# Varying an antibody Fv against an McjB C-terminal domain protein

The target was a microcin J25-processing protein McjB C-terminal domain-containing protein from Actinomycetes.

Target sequence: MSTLVALPEPIALTGREQLRGRTALLATRLLLARHRSHPDRLAAHLAVRARGFSRATAQQARHAQTVITTLSPRCGSGRGCLPRSIATALACRALYLTWPTWRVGMRYPPLMSHAWVQADGQPIGDDPEVIAAYTPTYTVGPEGAP

Starting Fv, with each chain numbered sequentially: VH: QVQLQESGAEVMKPGASVKISCKATGYDYFMYFAEWMKQRPGGGLEYIGEIAVGFGLTYYNEKFKGKATFTADTSSNTAYMQLSSLTSEDSAVYYCARPDEGDEYWGQGTTLTVSS VL: DIELTQSPATLSVTPGDSVSLSCRASQSVLYNLHWYQQKSHEPPRLLIKYTSTRQSGIPSRFSGSGSGTDFTLSINSVETEDFGMYFCGQTSSDPMTFGGGTKLEIK

Every structure and binding effect described here was predicted by computation, not measured.

## 1. Heavy-chain E50W

As far as predicted binding went, heavy-chain E50W was severely detrimental. Glu50, in CDR-H2, had rested against the target's Leu19 and formed a salt bridge with Arg20. With tryptophan, the Fv could not be placed reliably, plausibly because a bulky neutral ring had displaced the arginine's charge partner.

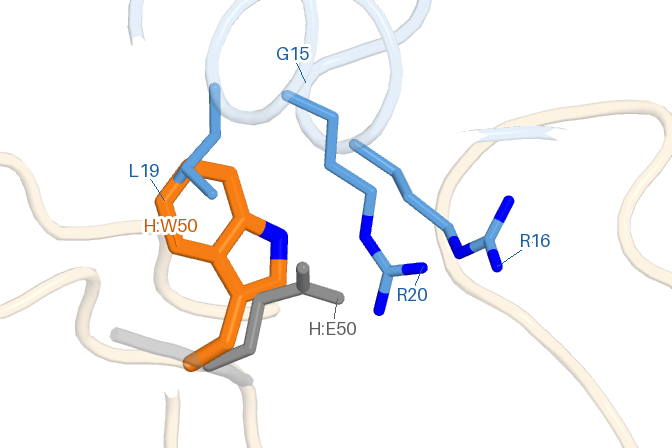
Heavy-chain E50W, overlaid on the parent's pose near Leu19 and Arg20, with the old side chain gray, the new one orange and target residues blue. Here and below, any dashes link polar atoms that lie close in one sampled model; the text counts only contacts that most of the models share.

## 2. Heavy-chain I51V

The computed result for heavy-chain I51V was essentially unaltered binding. Ile51 had only grazed the target's Leu19, and the shorter valine made no consistent contact, so there was probably little to lose. The parent sequence stayed.

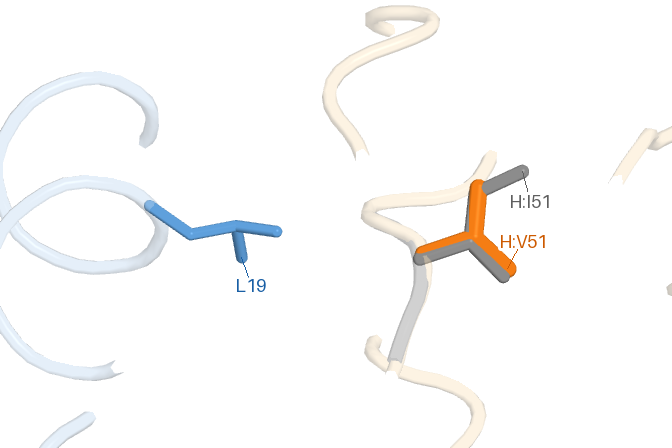
Heavy-chain I51V beside the target's Leu19.

## 3. Heavy-chain G102S

With heavy-chain G102S, predicted affinity rose, and this variant became the parent sequence. In CDR-H3, glycine had brushed the target's Phe53 and Leu97, while serine brushed only Leu97. The heavy-chain Phe30 backbone gained a hydrogen bond to target Arg93, but light-chain Lys49 and Tyr50 lost contacts with Leu97 and the Leu95 backbone, respectively. Serine's own contacts did not explain the gain.

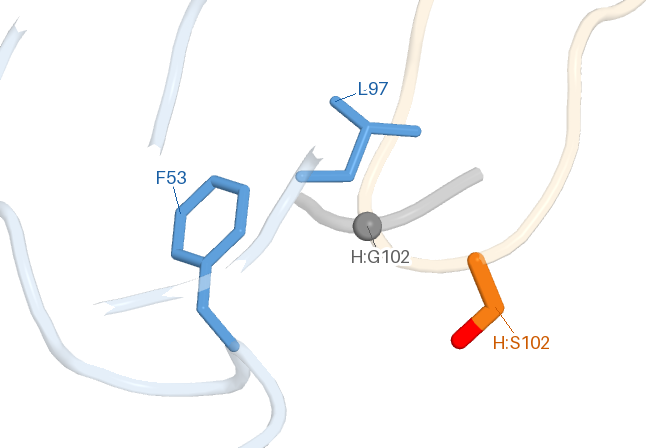
Heavy-chain G102S with the target's Phe53 and Leu97.

## 4. Heavy-chain Y59T

For modelled binding, heavy-chain Y59T was neutral and was not kept. Threonine lay against the target's Gly15 and Leu19 just as tyrosine had, suggesting that the ring was dispensable. Light-chain Tyr50 regained its hydrogen bond to target Leu95, while heavy-chain Asp28 lost a salt bridge with Arg93.

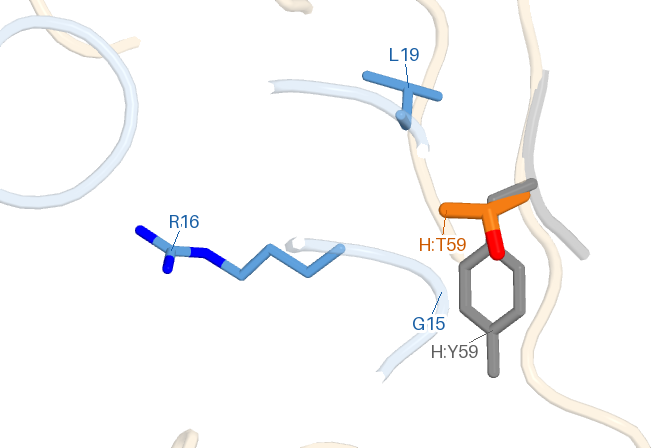
Heavy-chain Y59T near the target's Gly15, Arg16 and Leu19.

## 5. Heavy-chain F55M

The calculation for heavy-chain F55M gave about the same binding, leaving the parent sequence in place. Phe55, in CDR-H2, had covered a largely nonpolar helical patch formed by the target's Thr23, Leu26, Ala27 and Leu30. Methionine reached all but Leu30, so a flexible hydrophobic side chain apparently sufficed.

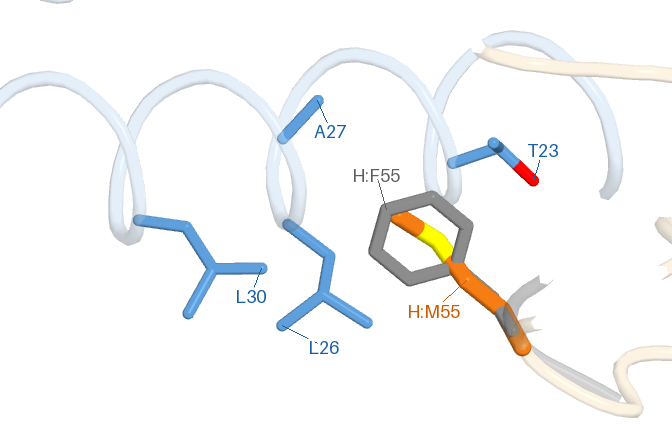
Heavy-chain F55M against the target's Thr23, Leu26, Ala27 and Leu30.

## 6. Heavy-chain F55L+D103S

With heavy-chain F55L+D103S, expected affinity stayed about where it was, and neither replacement was retained. Leucine held on to the target's Thr23 and Leu26 but gave up Ala27 and Leu30. Position 103 only skimmed target Leu97, whether as aspartate or serine. Full coverage of the nonpolar patch again seemed unnecessary.

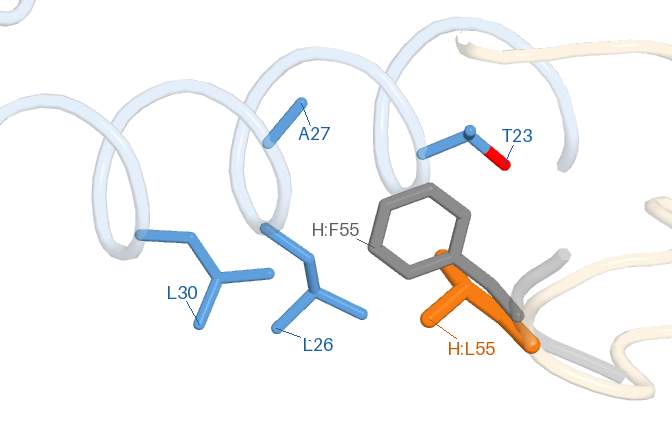
Heavy-chain F55L with the target's Thr23, Leu26, Ala27 and Leu30.

## 7. Light-chain S92Y+D94W

In terms of predicted binding, light-chain S92Y+D94W was highly detrimental. In CDR-L3, Ser92 had been marginally in contact with the target's Thr14, while Asp94 sat against Thr14 and hydrogen-bonded to the Gly15 backbone. The variant had no dependable binding geometry. Crowding or loss of that hydrogen bond could have been responsible, and neither replacement was tested alone.

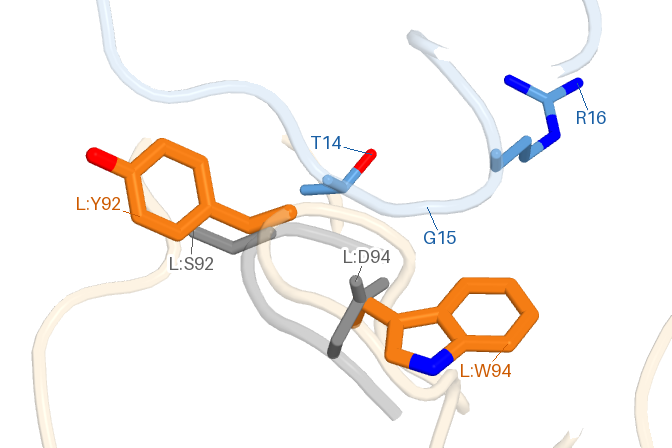
Light-chain S92Y+D94W, overlaid on the parent's pose near the target's Thr14, Gly15 and Arg16.

## 8. Heavy-chain M31F+S102G

Heavy-chain M31F+S102G was computed to bind more weakly. Met31, in CDR-H1, had nestled among the target's Thr23, Ala24, Ala27 and Leu90, whereas phenylalanine kept only Thr23 and Ala27. Heavy-chain Asp28 also lost its salt bridges with Arg49 and Arg93. The rigid ring may have fitted poorly, but S102G undid an earlier improvement, so M31F could not be blamed alone.

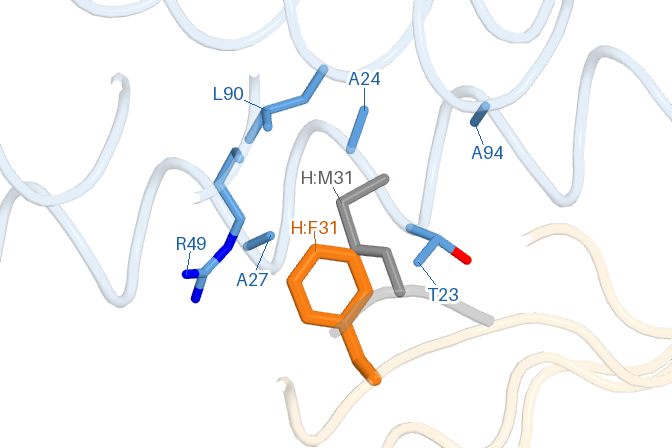
Heavy-chain M31F among target residues including Thr23, Ala24, Ala27 and Leu90.

## 9. Heavy-chain E101G

With heavy-chain E101G, modelled affinity increased, giving a new parent sequence. Glutamate and glycine both made only glancing contact with the target's Gly52, Phe53 and Leu97. However, neighboring heavy-chain Ser102 now hydrogen-bonded to the backbone and side chain of target Ser54, and light-chain Tyr50 recovered its bond to the Leu95 backbone. Removing the glutamate may have let CDR-H3 settle better against these loops.

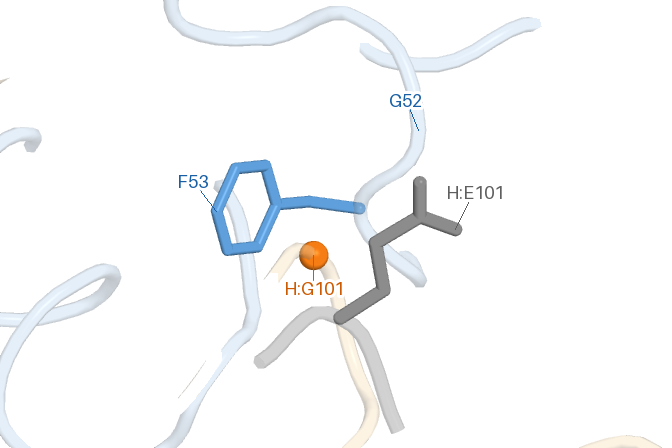
Heavy-chain E101G beside the target's Gly52 and Phe53.

## 10. Heavy-chain F30E+Y59S

As far as computed binding went, heavy-chain F30E+Y59S was neutral and was set aside. Phe30 had leaned on the target's Ala27, Arg49, Leu90 and Arg93, with a backbone hydrogen bond to Arg93. Glutamate exchanged all this for a salt bridge with Arg49, which heavy-chain Asp28 lost, so the acids may have competed for it. Ser59 preserved the contacts with target Gly15 and Leu19.

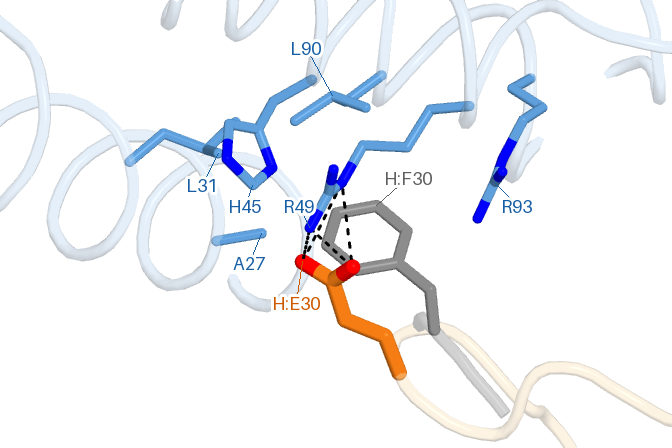
Heavy-chain F30E near target residues including Ala27, Arg49, Leu90 and Arg93.

## 11. Heavy-chain F55Y

The prediction for heavy-chain F55Y was little change in binding, so phenylalanine stayed. Tyrosine retained the target's Thr23, Leu26 and Ala27 but not Leu30. Its hydroxyl gained no hydrogen bond, as might be expected on a mostly nonpolar surface.

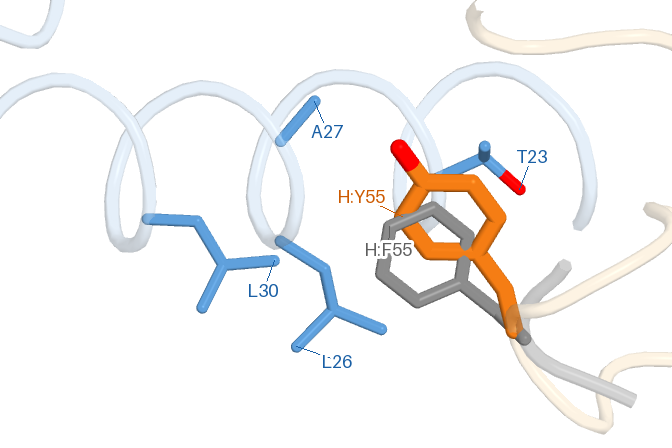
Heavy-chain F55Y over the target's Thr23, Leu26, Ala27 and Leu30.

## 12. Heavy-chain L57F

With heavy-chain L57F, predicted affinity held roughly steady, and the parent sequence was unchanged. Leu57 had contacted the target's Leu19 and Arg22, and the larger ring extended to Thr23 and Leu26. Heavy-chain Ala52 meanwhile lost Thr23, so the replacement may merely have redistributed the packing along this helix.

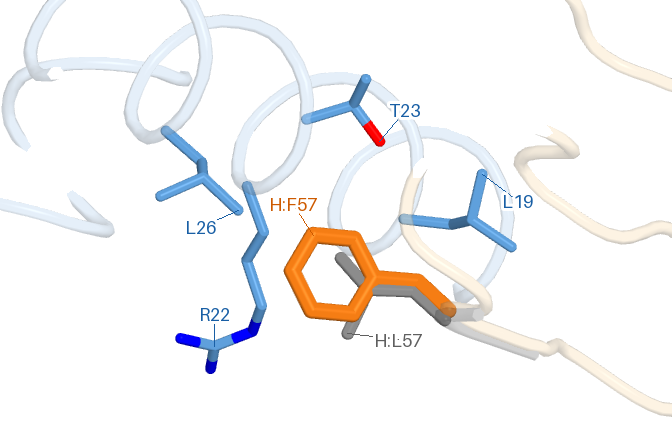
Heavy-chain L57F along the target's Leu19, Arg22, Thr23 and Leu26.

## 13. Heavy-chain S102N

For expected binding, heavy-chain S102N was neutral and was not adopted. Serine had hydrogen-bonded to the target's Ser54 and to the Leu97 backbone. Asparagine kept only the Ser54 bonds, suggesting that either small polar side chain suited this spot.

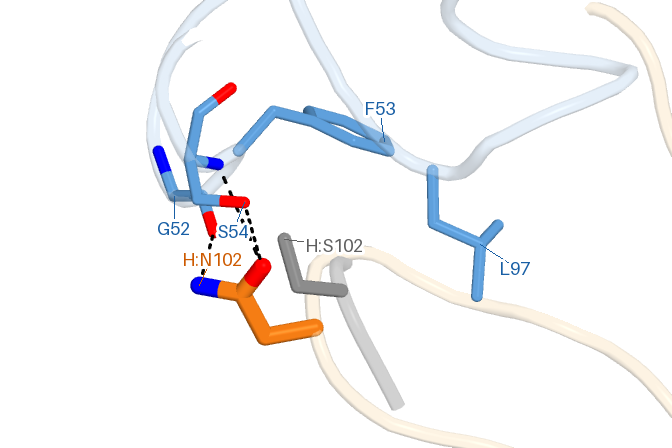
Heavy-chain S102N near the target's Gly52, Phe53, Ser54 and Leu97.

## 14. Heavy-chain G101K+S102G

Modelling of heavy-chain G101K+S102G gave binding much like that of the parent sequence, which was retained. Lysine settled against the target's Phe53, which glycine had only brushed, while position 102 lost its hydrogen bonds to Ser54 and Leu97. The new packing may have offset that loss, or the bonds may have contributed little.

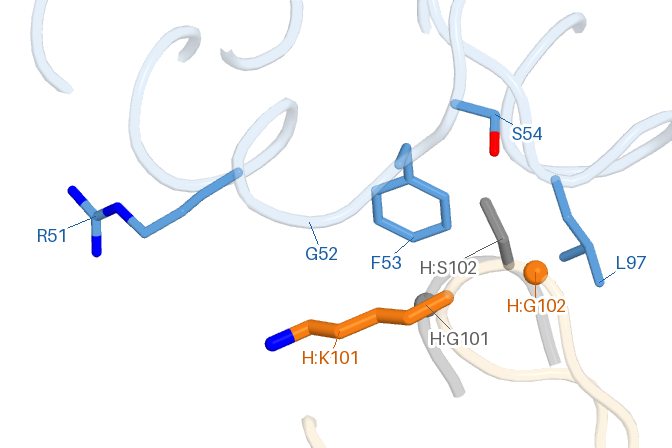
Heavy-chain G101K+S102G near target residues including Phe53, Ser54 and Leu97.

## 15. Heavy-chain Y32R+Y59N

With heavy-chain Y32R+Y59N, computed affinity rose, and both replacements entered the parent sequence. Neither tyrosine nor arginine at position 32 contacted the target consistently, and Asn59 met the target's Gly15 and Leu19 as tyrosine had. Heavy-chain Met31 and Ala52 lost contact with target Ala24 and Thr23, respectively. These contacts did not account for the improvement, and neither replacement could be credited separately.

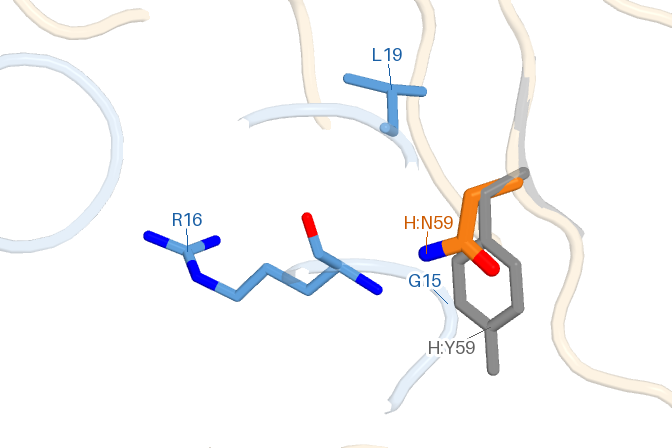
Heavy-chain Y59N beside the target's Gly15, Arg16 and Leu19.

## 16. Heavy-chain M31Y+T58W

As far as predicted binding went, heavy-chain M31Y+T58W was strongly detrimental. Relative to methionine, Tyr31 kept the target's Thr23, Leu90 and Arg93, lost Ala27, and added Ala24, Ala94 and a hydrogen bond to the Leu90 backbone. Position 58 only grazed target Leu19 before and after. Heavy-chain Phe33 and Phe55 lost Leu19 and Leu30, respectively, hinting that the added bulk disturbed the surrounding fit, though either replacement could have done so.

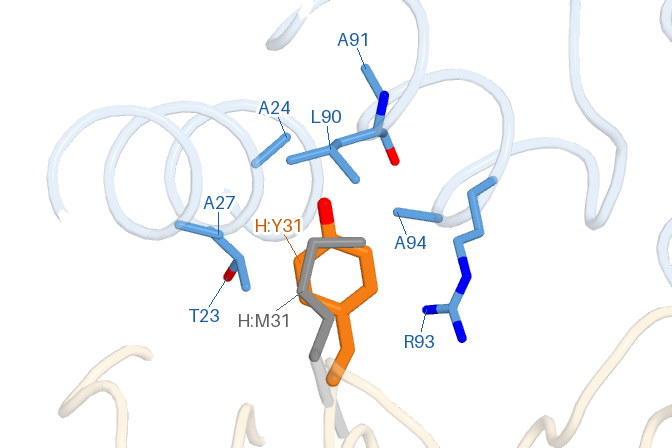
Heavy-chain M31Y among target residues including Thr23, Ala24, Leu90, Arg93 and Ala94.

## What the predictions favored

The best design was variant 15, carrying heavy-chain Y32R+Y59N+E101G+G102S. It was predicted to bind far better than the starting Fv, with a confidently modelled interface.

Final sequence: VH: QVQLQESGAEVMKPGASVKISCKATGYDYFMRFAEWMKQRPGGGLEYIGEIAVGFGLTNYNEKFKGKATFTADTSSNTAYMQLSSLTSEDSAVYYCARPDGSDEYWGQGTTLTVSS VL: DIELTQSPATLSVTPGDSVSLSCRASQSVLYNLHWYQQKSHEPPRLLIKYTSTRQSGIPSRFSGSGSGTDFTLSINSVETEDFGMYFCGQTSSDPMTFGGGTKLEIK

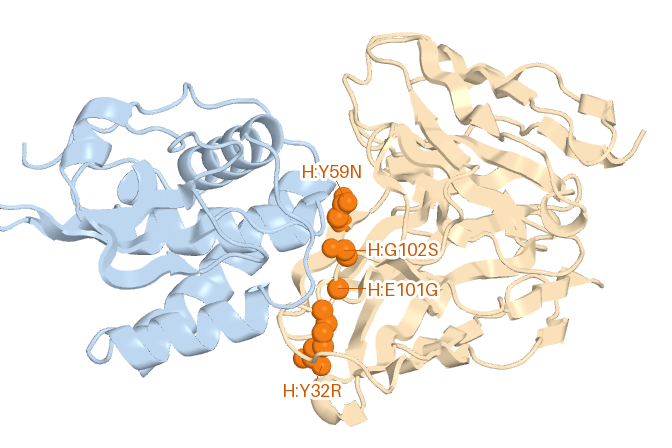
The final complex, with the target pale blue, the binder pale orange and side chains that differ from the start as orange spheres.

The favored design met the target's arginines with acids: heavy-chain Asp28 for Arg49 and Arg93, Glu35 for Arg16 and Arg20, and Glu50 for Arg20. Hydrophobic heavy-chain Phe30, Met31, Phe33, Phe55 and Leu57 covered the helical surface around the target's Leu19, Thr23, Ala27 and Leu90. Light-chain Tyr50 and Asp94 bonded to the target backbone at Leu95 and Gly15.

In CDR-H3, the predictions favored glycine over glutamate at position 101, beside a small polar residue at 102, although lysine followed by glycine did about as well. Heavy-chain position 55 accepted various hydrophobic side chains, 57 took a ring, 59 needed none, and 30 tolerated glutamate in a paired variant.

The predictions argued against introducing large aromatics at heavy-chain position 50 and, less certainly because those replacements came in pairs, at heavy-chain 31 and 58 or light-chain 92 and 94. Preserving the charge pairing and the existing fit was favored over adding bulk to reach more of the target.